Researcher: A phenylalanine in a loop, just after a proline, marks this site on a YqcC-like domain-containing protein from Gammaproteobacteria.

The target is: MTKRTQLAGLLDDLQTELDQQGLWESMPPAPSAFDSQTPFFADTMAFTQWLQWVFIARFRAILDAQHPLPGQCDVAPMAEEALKEMDQETTQIIALLKQFDDHF

The starting 82-residue minibinder is: MWEEILEFFVKQGLLTEEEKEKGRKAIENLKNSPEFRDIEEQGEREYRELEKKGKPTSEELSRLYYRVELRLRKLIIKLRAQ

The predicted pose of the binder on its target:
Amino acid sequence: MTKRTQLAGLLDDLQTELDQQGLWESMPPAPSAFDSQTPFFADTMAFTQWLQWVFIARFRAILDAQHPLPGQCDVAPMAEEALKEMDQETTQIIALLKQFDDHF
Amino acid sequence: MWEEILEFFVKQGLLTEEEKEKGRKAIENLKNSPEFRDIEEQGEREYRELEKKGKPTSEELSRLYYRVELRLRKLIIKLRAQ
């Protein structure tokens, strides 16, 4: 499998896991949430909303348009910190993000 | 410290340059507040604690910098509620 095919598969697996944990949203945040000037939209989005609507959406757009991948991606440590106090089971989400990071 | 955090996350592929510039502007009106200075001082203390064990790893910095970001998030939300 190519690197791009593997990354696309990881994004699909990430969506499936977020959905299984009740963290995947069918409706986007209000448009004003995307006007936030705070890094990671931290004042208007939870981390899992940023992950879905910004991170995953960005990489899917890159892959769909066949644009160059960024030279670096290291999201798993941030996700570990962001998700450590959640009630939901986050172990697989973190594992998938680590696998995603390993391609960079 | 805030500049360093923004640059770090750009290098990690997590922020764009545009998002970095927005983040720099977002705190402009908070720079002189004692609450913002307290957040930066706490972050600097945690950074020095990491340095006691040698050069901090990229993973350690990512977690530290995200904690600073969370404290800033709480400050912004608190100020909006006033």
């Amino acid at each position: 499998m190519t690197k791009r095919t593997q990354l696309a598969g990881l994004l699909d697996d990430l969506q499936t896991e977020l959905d299984q944990q009740g963290l995947w949203e069918s409706m986007p945040p209000a448009p004003s949430a995307f006007d936030s000037q705070t890094p990671f939209f931290a004042d208007t989005m939870a981390f899992t909303q940023w992950l879905q609507w910004v991170f995953i959406a960005r990489f899917r757009a890159i892959l769909d348009a066949q644009h160059p991948l960024p030279g670096q991606c290291d999201v798993a440590p941030m996700a570990e910190e962001a998700l450590k106090e959640m009630d939901q089971e986050t172990t697989q989400i973190i594992a998938l993000l680590k696998q995603f990071d390993d391609h960079f | 410290m805030w500049e360093e955090i923004l640059e770090f996350f750009v290098k990690q592929g997590l922020l764009t340059e545009e998002e970095k510039e927005k983040g720099r502007k977002a705190i402009e009106n908070l720079k002189n507040s004692p609450e913002f200075r307290d957040i930066e001082e706490q972050g600097e203390r945690e950074y020095r604690e990491l340095e006691k064990k040698g050069k901090p790893t990229s993973e350690e910095l990512s977690r530290l910098y995200y904690r600073v970001e969370l404290r800033l998030r709480k400050l912004i939300i608190k100020l909006r509620a006033q």

How do they meet?

Modeller: All structures and binding effects here are computed, not measured. That phenylalanine, target Phe40, touches binder Phe9, Leu14, Leu15, Tyr66 and Glu69. The binder's fourth helix also runs past target Met78, Glu80 and Glu81. Swaps go into the template, the best binder so far, and carry forward only when the new design beats it.

Researcher: Tell me whether E19K affects binding.

Modeller: It seems to: predicted binding weakens sharply. Binder Glu19, in the second helix, forms a salt bridge with target Arg58. Lysine would put two positive charges together, which may explain why no reliable complex emerges.

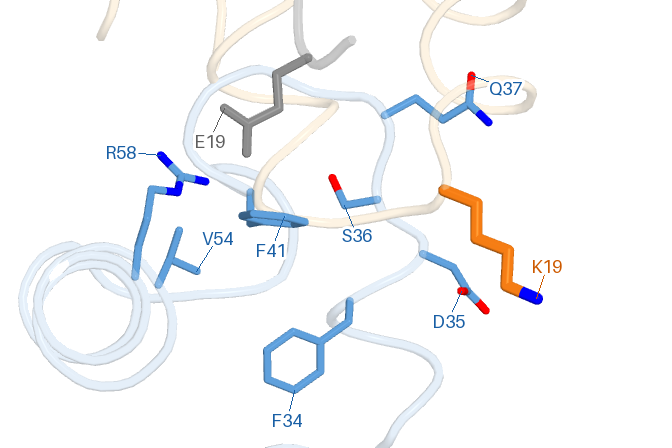
E19K laid onto the template's pose near target Arg58, with the old side chain gray, the new orange and target residues blue. Dashes in these pictures mark polar contacts in a single prediction; only those that persist from model to model count as bonds in the text.

Researcher: Is R63H+E69F going to bind worse?

Modeller: No, it is predicted to bind far better, and becomes the template. Binder Phe69 touches target Pro39, Phe40 and Ala42, a nonpolar patch that plausibly suits it better than glutamate. Binder His63 replaces a salt bridge to target Glu80 with hydrogen bonds to Glu80 and Glu81. Neither swap can take sole credit.

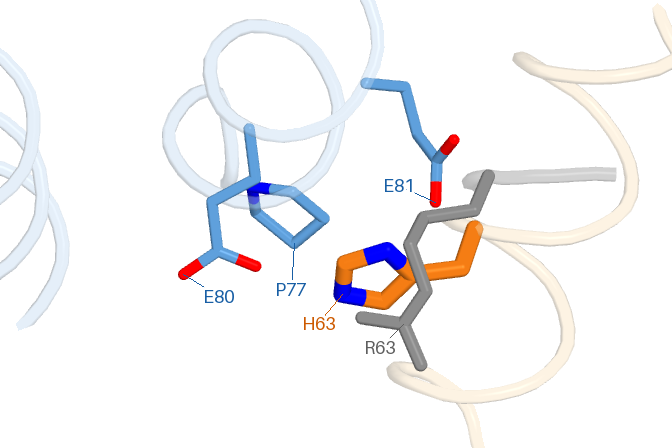
R63H beside target Pro77, Glu80 and Glu81.

Researcher: Say we introduce F9L+L15M+A26L. Gain, loss, or no real change?

Modeller: A large predicted loss. In the template, Phe9 and Leu15 cover target Phe40, and Ala26 meets target Gln37. Reshaping all three may spoil the fit around that loop, but the design cannot be placed confidently.

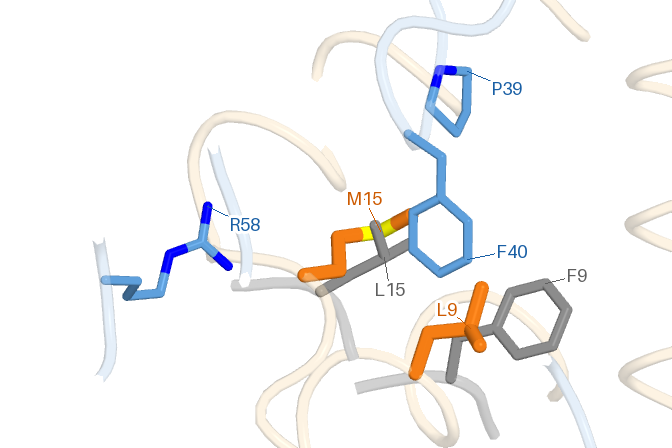
L15M and F9L near target Pro39 and Phe40.

Researcher: Would Q12H+Y66L+R73N bind weaker than the template, or stronger?

Modeller: Much weaker, by prediction. Binder His12 keeps its hold on target Gln72 and Asp74, but Leu66 loses tyrosine's contacts with target Phe40, Glu81 and Ala82. Binder Asn73 drops the hydrogen bonds to the target backbone at Ala42 and Met45. Both may be too short.

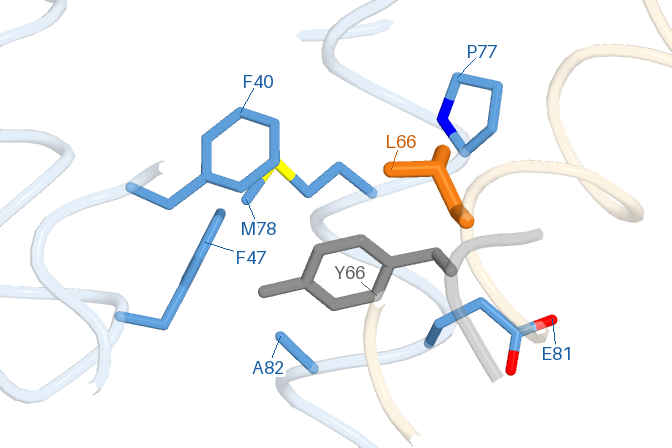
Y66L among target Phe40, Pro77 and Met78.

Researcher: Does L14Y+I27L affect binding?

Modeller: Apparently: modelled binding falls steeply. In the binder's loop, Tyr14 retains leucine's partners, target Phe40, Val75 and Met78, and adds a hydrogen bond to Asp74's backbone. Binder position 27 loses only a glancing contact with target Pro39. These contacts don't explain the drop.

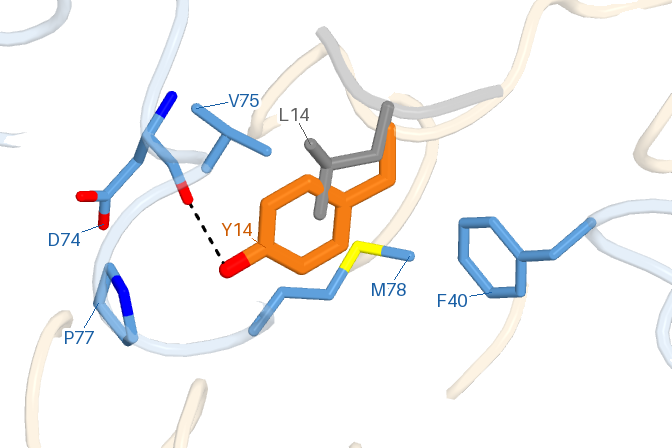
L14Y beside target Phe40, Asp74 and Val75.

Researcher: Will H63R+Y66R+L70I bind worse?

Modeller: Yes, far worse in the prediction. Binder Ile70 adds target Met78 and Ala82, but Arg66 leaves target Phe40, and binder Arg63 finds no stable partner. A charged side chain probably substitutes poorly for a ring at 66, despite the acids nearby.

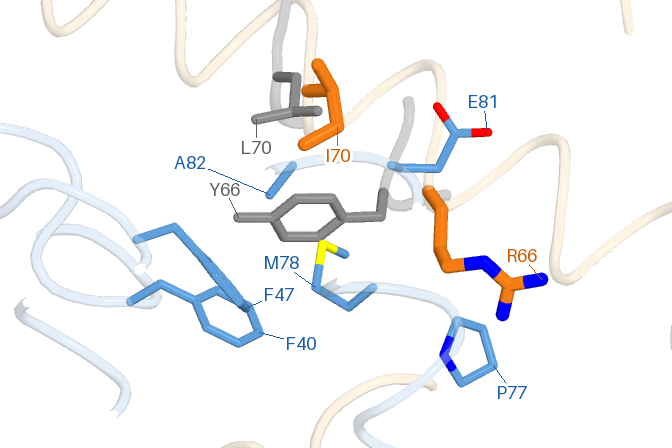
Y66R and L70I near target Phe40, Met78 and Glu81.

Researcher: With L14E+I27V, gain, loss, or no change?

Modeller: A large computed loss. Binder Glu14 hydrogen-bonds to the backbone of target Val75, but brings a charge against nonpolar Phe40 and Met78, which is probably costly. Binder Val27 makes no lasting contact, and Gly23 and Ala26 let go of target Gln37.

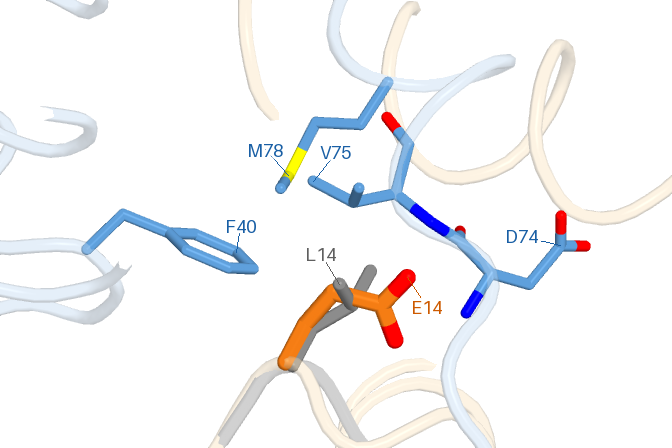
L14E beside target Phe40, Val75 and Met78.

Researcher: Would S62I+Y66M bind weaker or stronger?

Modeller: Weaker is the prediction. Binder Ile62 reaches target Asp74 and Met78 as well as serine's partner, Pro77. Binder Met66, however, loses target Phe40 and Ala82, suggesting that a flexible nonpolar chain cannot stand in for the ring.

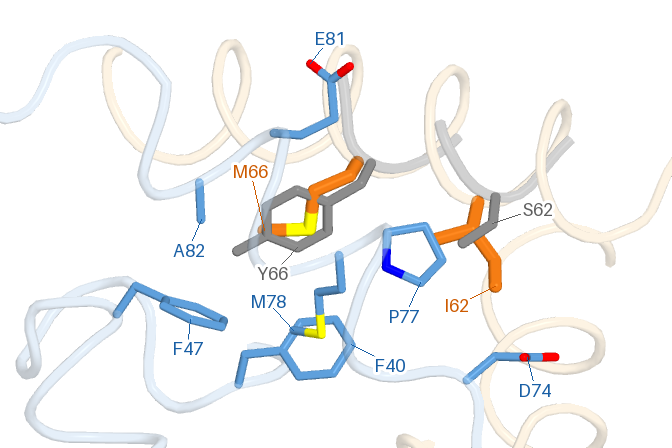
Y66M and S62I near target Phe40, Pro77 and Met78.

Researcher: Tell me whether L15F matters for binding.

Modeller: It seems to: predicted binding is much weaker. Like leucine, this binder loop residue touches target Pro39 and Phe40, but its neighbors shift. Binder Leu6 leaves target Pro39, and binder Gly23 loses its backbone hydrogen bond with target Gln37. The ring may be too bulky here.

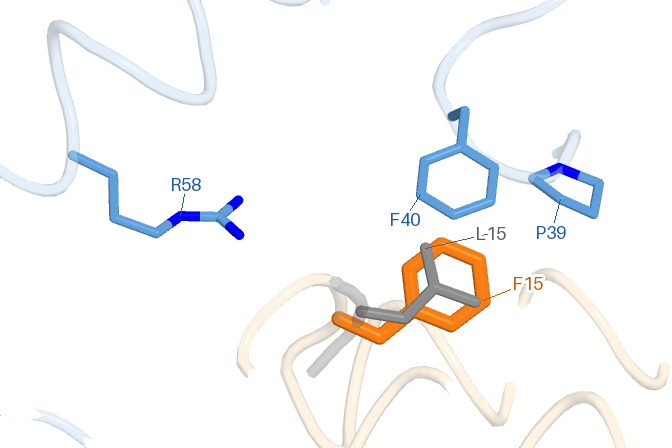
L15F against target Pro39 and Phe40.

Researcher: Is G23H+R67H+R73I going to bind worse?

Modeller: Yes, far worse, as modelled. Binder His23 gains packing along target Gln37 to Pro39. But His67 trades a salt bridge with target Glu81 for a hydrogen bond, and Ile73's side chain cannot hydrogen-bond to the target backbone. Losing the arginines may outweigh the added packing.

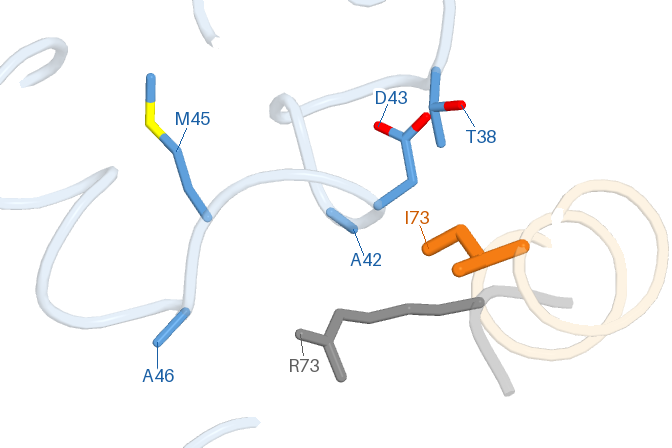
R73I near target Thr38, Ala42 and Met45.

Researcher: Suppose we make F9M+L14F+K22S. Gain, loss, or neither?

Modeller: A heavy predicted loss. The swaps alter two binder residues touching target Phe40 and shorten the lysine lying against target Gln37. With no dependable bound arrangement, the cause stays unclear.

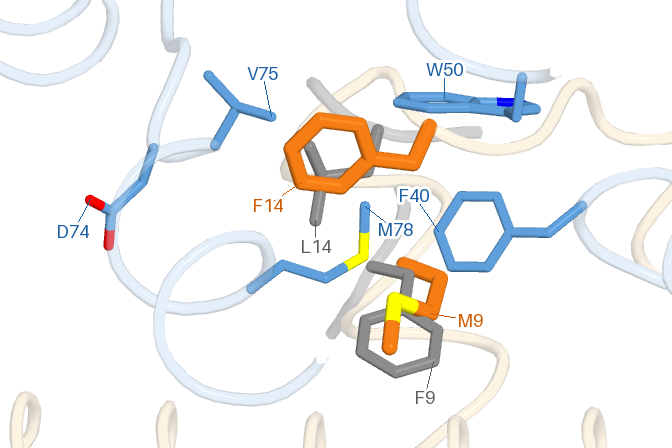
L14F and F9M near target Phe40, Val75 and Met78.

Researcher: Would S62A+H63R+Y66F bind weaker or stronger?

Modeller: Stronger, by prediction, so this becomes the template. Binder Phe66 keeps target Phe40 and Met78 and exchanges Glu81 and Ala82 for Phe47; without its hydroxyl, the ring may settle better among nonpolar neighbors. Binder Arg63 regains its salt bridge with target Glu80, and position 62 shifts from target Pro77 to Asp74. Their contributions can't be separated.

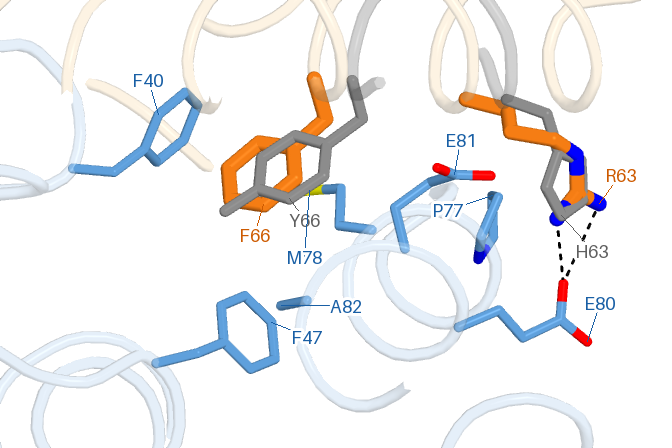
Y66F and H63R near target Phe40, Phe47 and Glu80.

Researcher: Does L6S+L14R+F69W change binding?

Modeller: It appears to: computed binding weakens greatly. Binder Ser6 loses target Pro39, while Trp69 gains no partners over phenylalanine. Binder Arg14 lies among target Phe40, Trp50, Phe55 and Met78, probably a poor home for a charge.

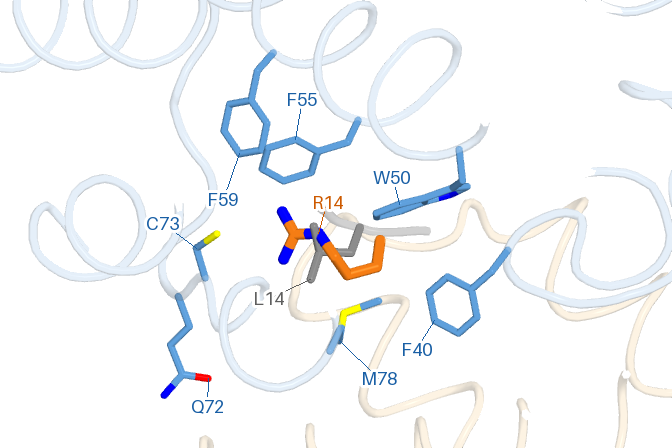
L14R among target Phe40, Trp50, Phe55 and Met78.

Researcher: Will F69V bind worse?

Modeller: No, it is expected to bind better, and is the new template. Binder Val69 keeps target Phe40 and gives up Pro39, which binder Trp2 now touches again. This lone swap suggests that a compact nonpolar side chain suffices at 69 and leaves its neighbors room.

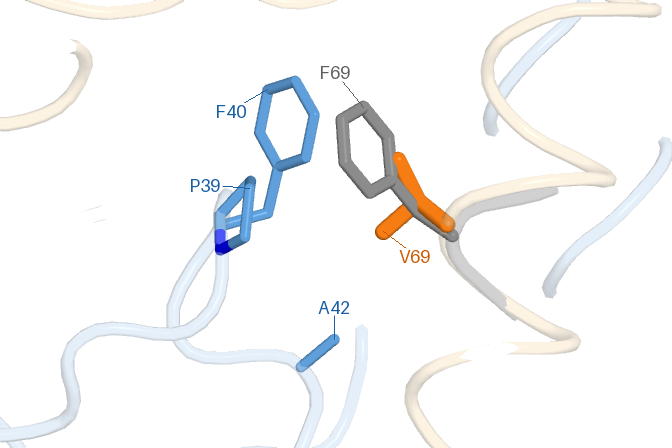
F69V beside target Pro39, Phe40 and Ala42.

Researcher: Say we add L15P+I77D. Gain, loss, or no change?

Modeller: A large predicted loss, with no trustworthy placement on the target. Proline may distort the binder loop where Leu15 covers target Pro39 and Phe40. Binder Ile77 rests against target Asp43, so aspartate there could be repelled.

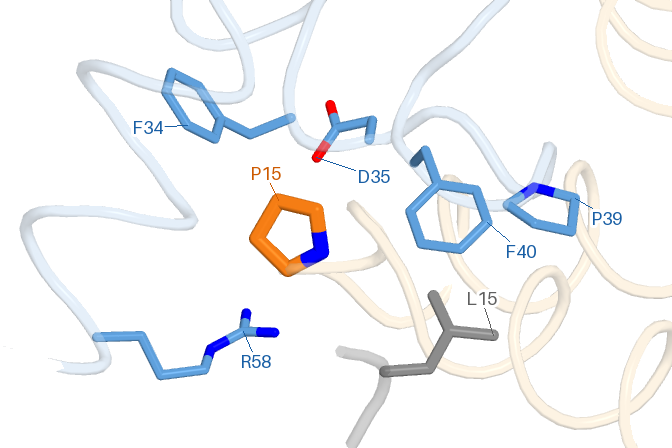
L15P laid onto the template's pose near target Pro39 and Phe40.

Researcher: Would Q12S+F66A be weaker or stronger?

Modeller: Much weaker, the prediction says. Binder Ser12 still hydrogen-bonds to target Gln72 and Asp74, but lacks glutamine's packing against Gln72 and Cys73. Binder Ala66 cannot reach target Phe40 or Phe47, probably leaving a gap.

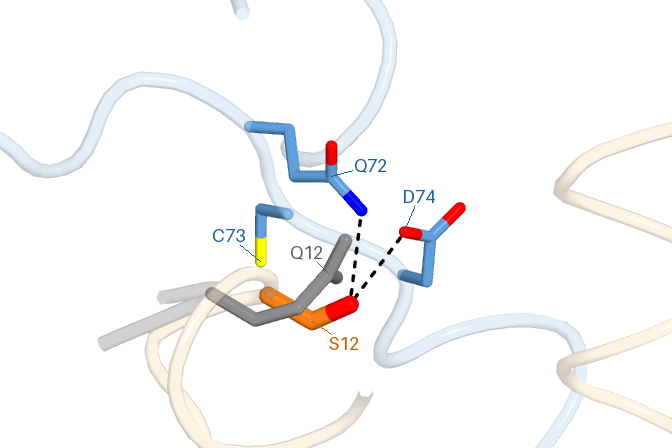
Q12S beside target Gln72, Cys73 and Asp74.

Researcher: Tell me whether Q12Y+L14F affects binding.

Modeller: It seems to: modelled binding drops sharply. Binder Tyr12 touches only target Gln72, losing the hydrogen bonds to Asp74. Binder Phe14 reaches more target residues than leucine, but binder Leu15 comes off target Phe40. The rings may crowd this region.

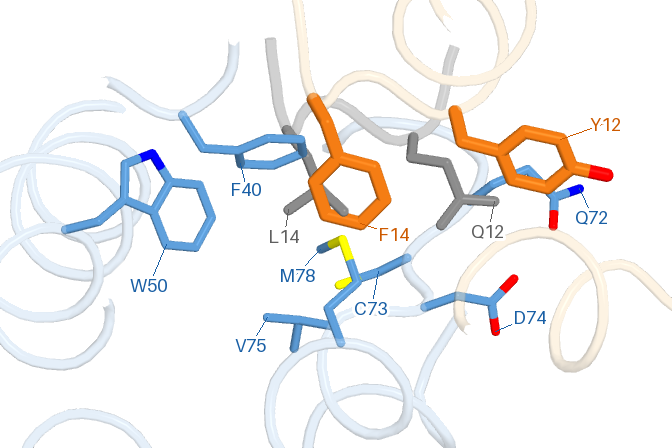
L14F and Q12Y near target Phe40, Gln72 and Asp74.

Researcher: Is F9A+Q12S+I77R going to bind worse?

Modeller: Yes, far worse by prediction. Binder Ala9 loses target Met78 and only grazes Phe40, while binder Ser12 again packs less than glutamine. Binder Arg77 hardly meets target Asp43, so their opposite charges yield no salt bridge.

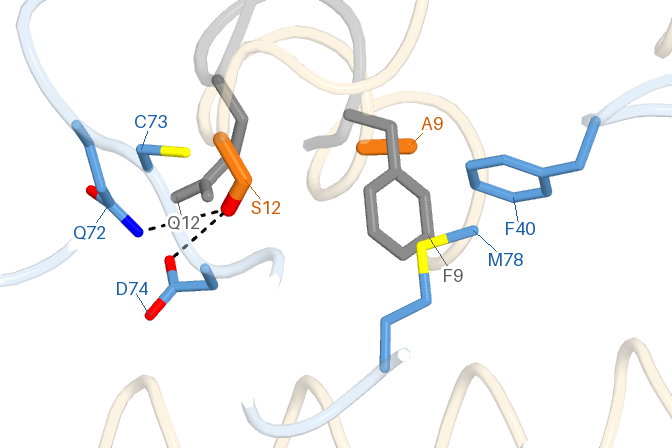
Q12S and F9A near target Phe40, Asp74 and Met78.

Researcher: With F9L+A62G, gain, loss, or no real change?

Modeller: A large computed loss. Binder Leu9 keeps target Phe40 but trades Met78 for Pro39, and binder Gly62 loses target Asp74. Glycine may also loosen the fourth helix. The template stands.

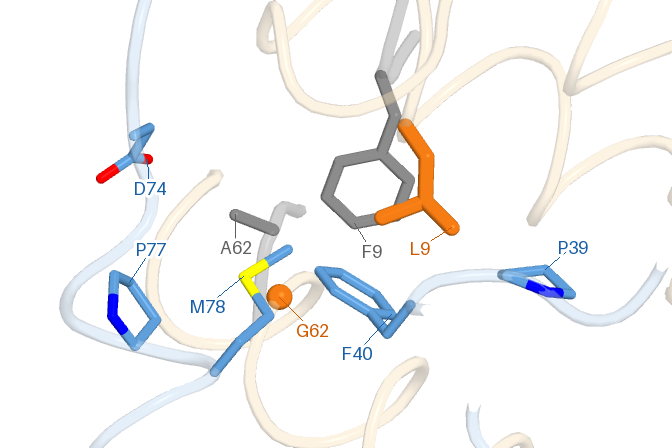
F9L and A62G near target Phe40, Asp74 and Met78.

Researcher: Which design is best overall?

Modeller: The one carrying S62A+Y66F+E69V relative to the start. It is predicted to bind far better than that starting binder, with a confidently modelled interface.

Its sequence is: MWEEILEFFVKQGLLTEEEKEKGRKAIENLKNSPEFRDIEEQGEREYRELEKKGKPTSEELARLYFRVVLRLRKLIIKLRAQ

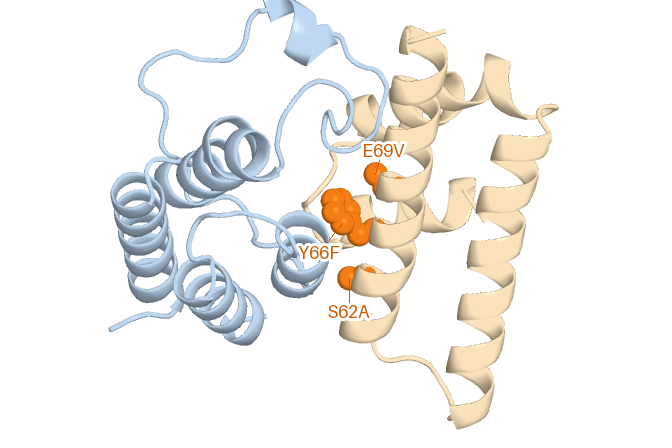
The final complex, target pale blue and binder pale orange, with side chains that differ from the start as orange spheres.

Researcher: What does this target want from a binder?

Modeller: The predictions favor a closely fitted nonpolar surface over target Pro39, Phe40, Phe47 and Met78. On the binder, that means phenylalanines at 9 and 66, leucines at 6 and 15, and compact valine at 69, with Leu14 against target Phe55 and Val75.

Around it, they favor polar partners: binder Gln12 for target Asp74, binder Glu19 for target Arg58, binder Arg63 and Arg67 for target Glu80 and Glu81, and binder Arg73 for the backbone of target Ala42.

They disfavor reversing the binder's charge at 19, a ring at 15, charges or rings at 14, and losing the rings at 9 or 66. Only positions 15, 19 and 69 have single-swap evidence; the other preferences are inferred from combined swaps.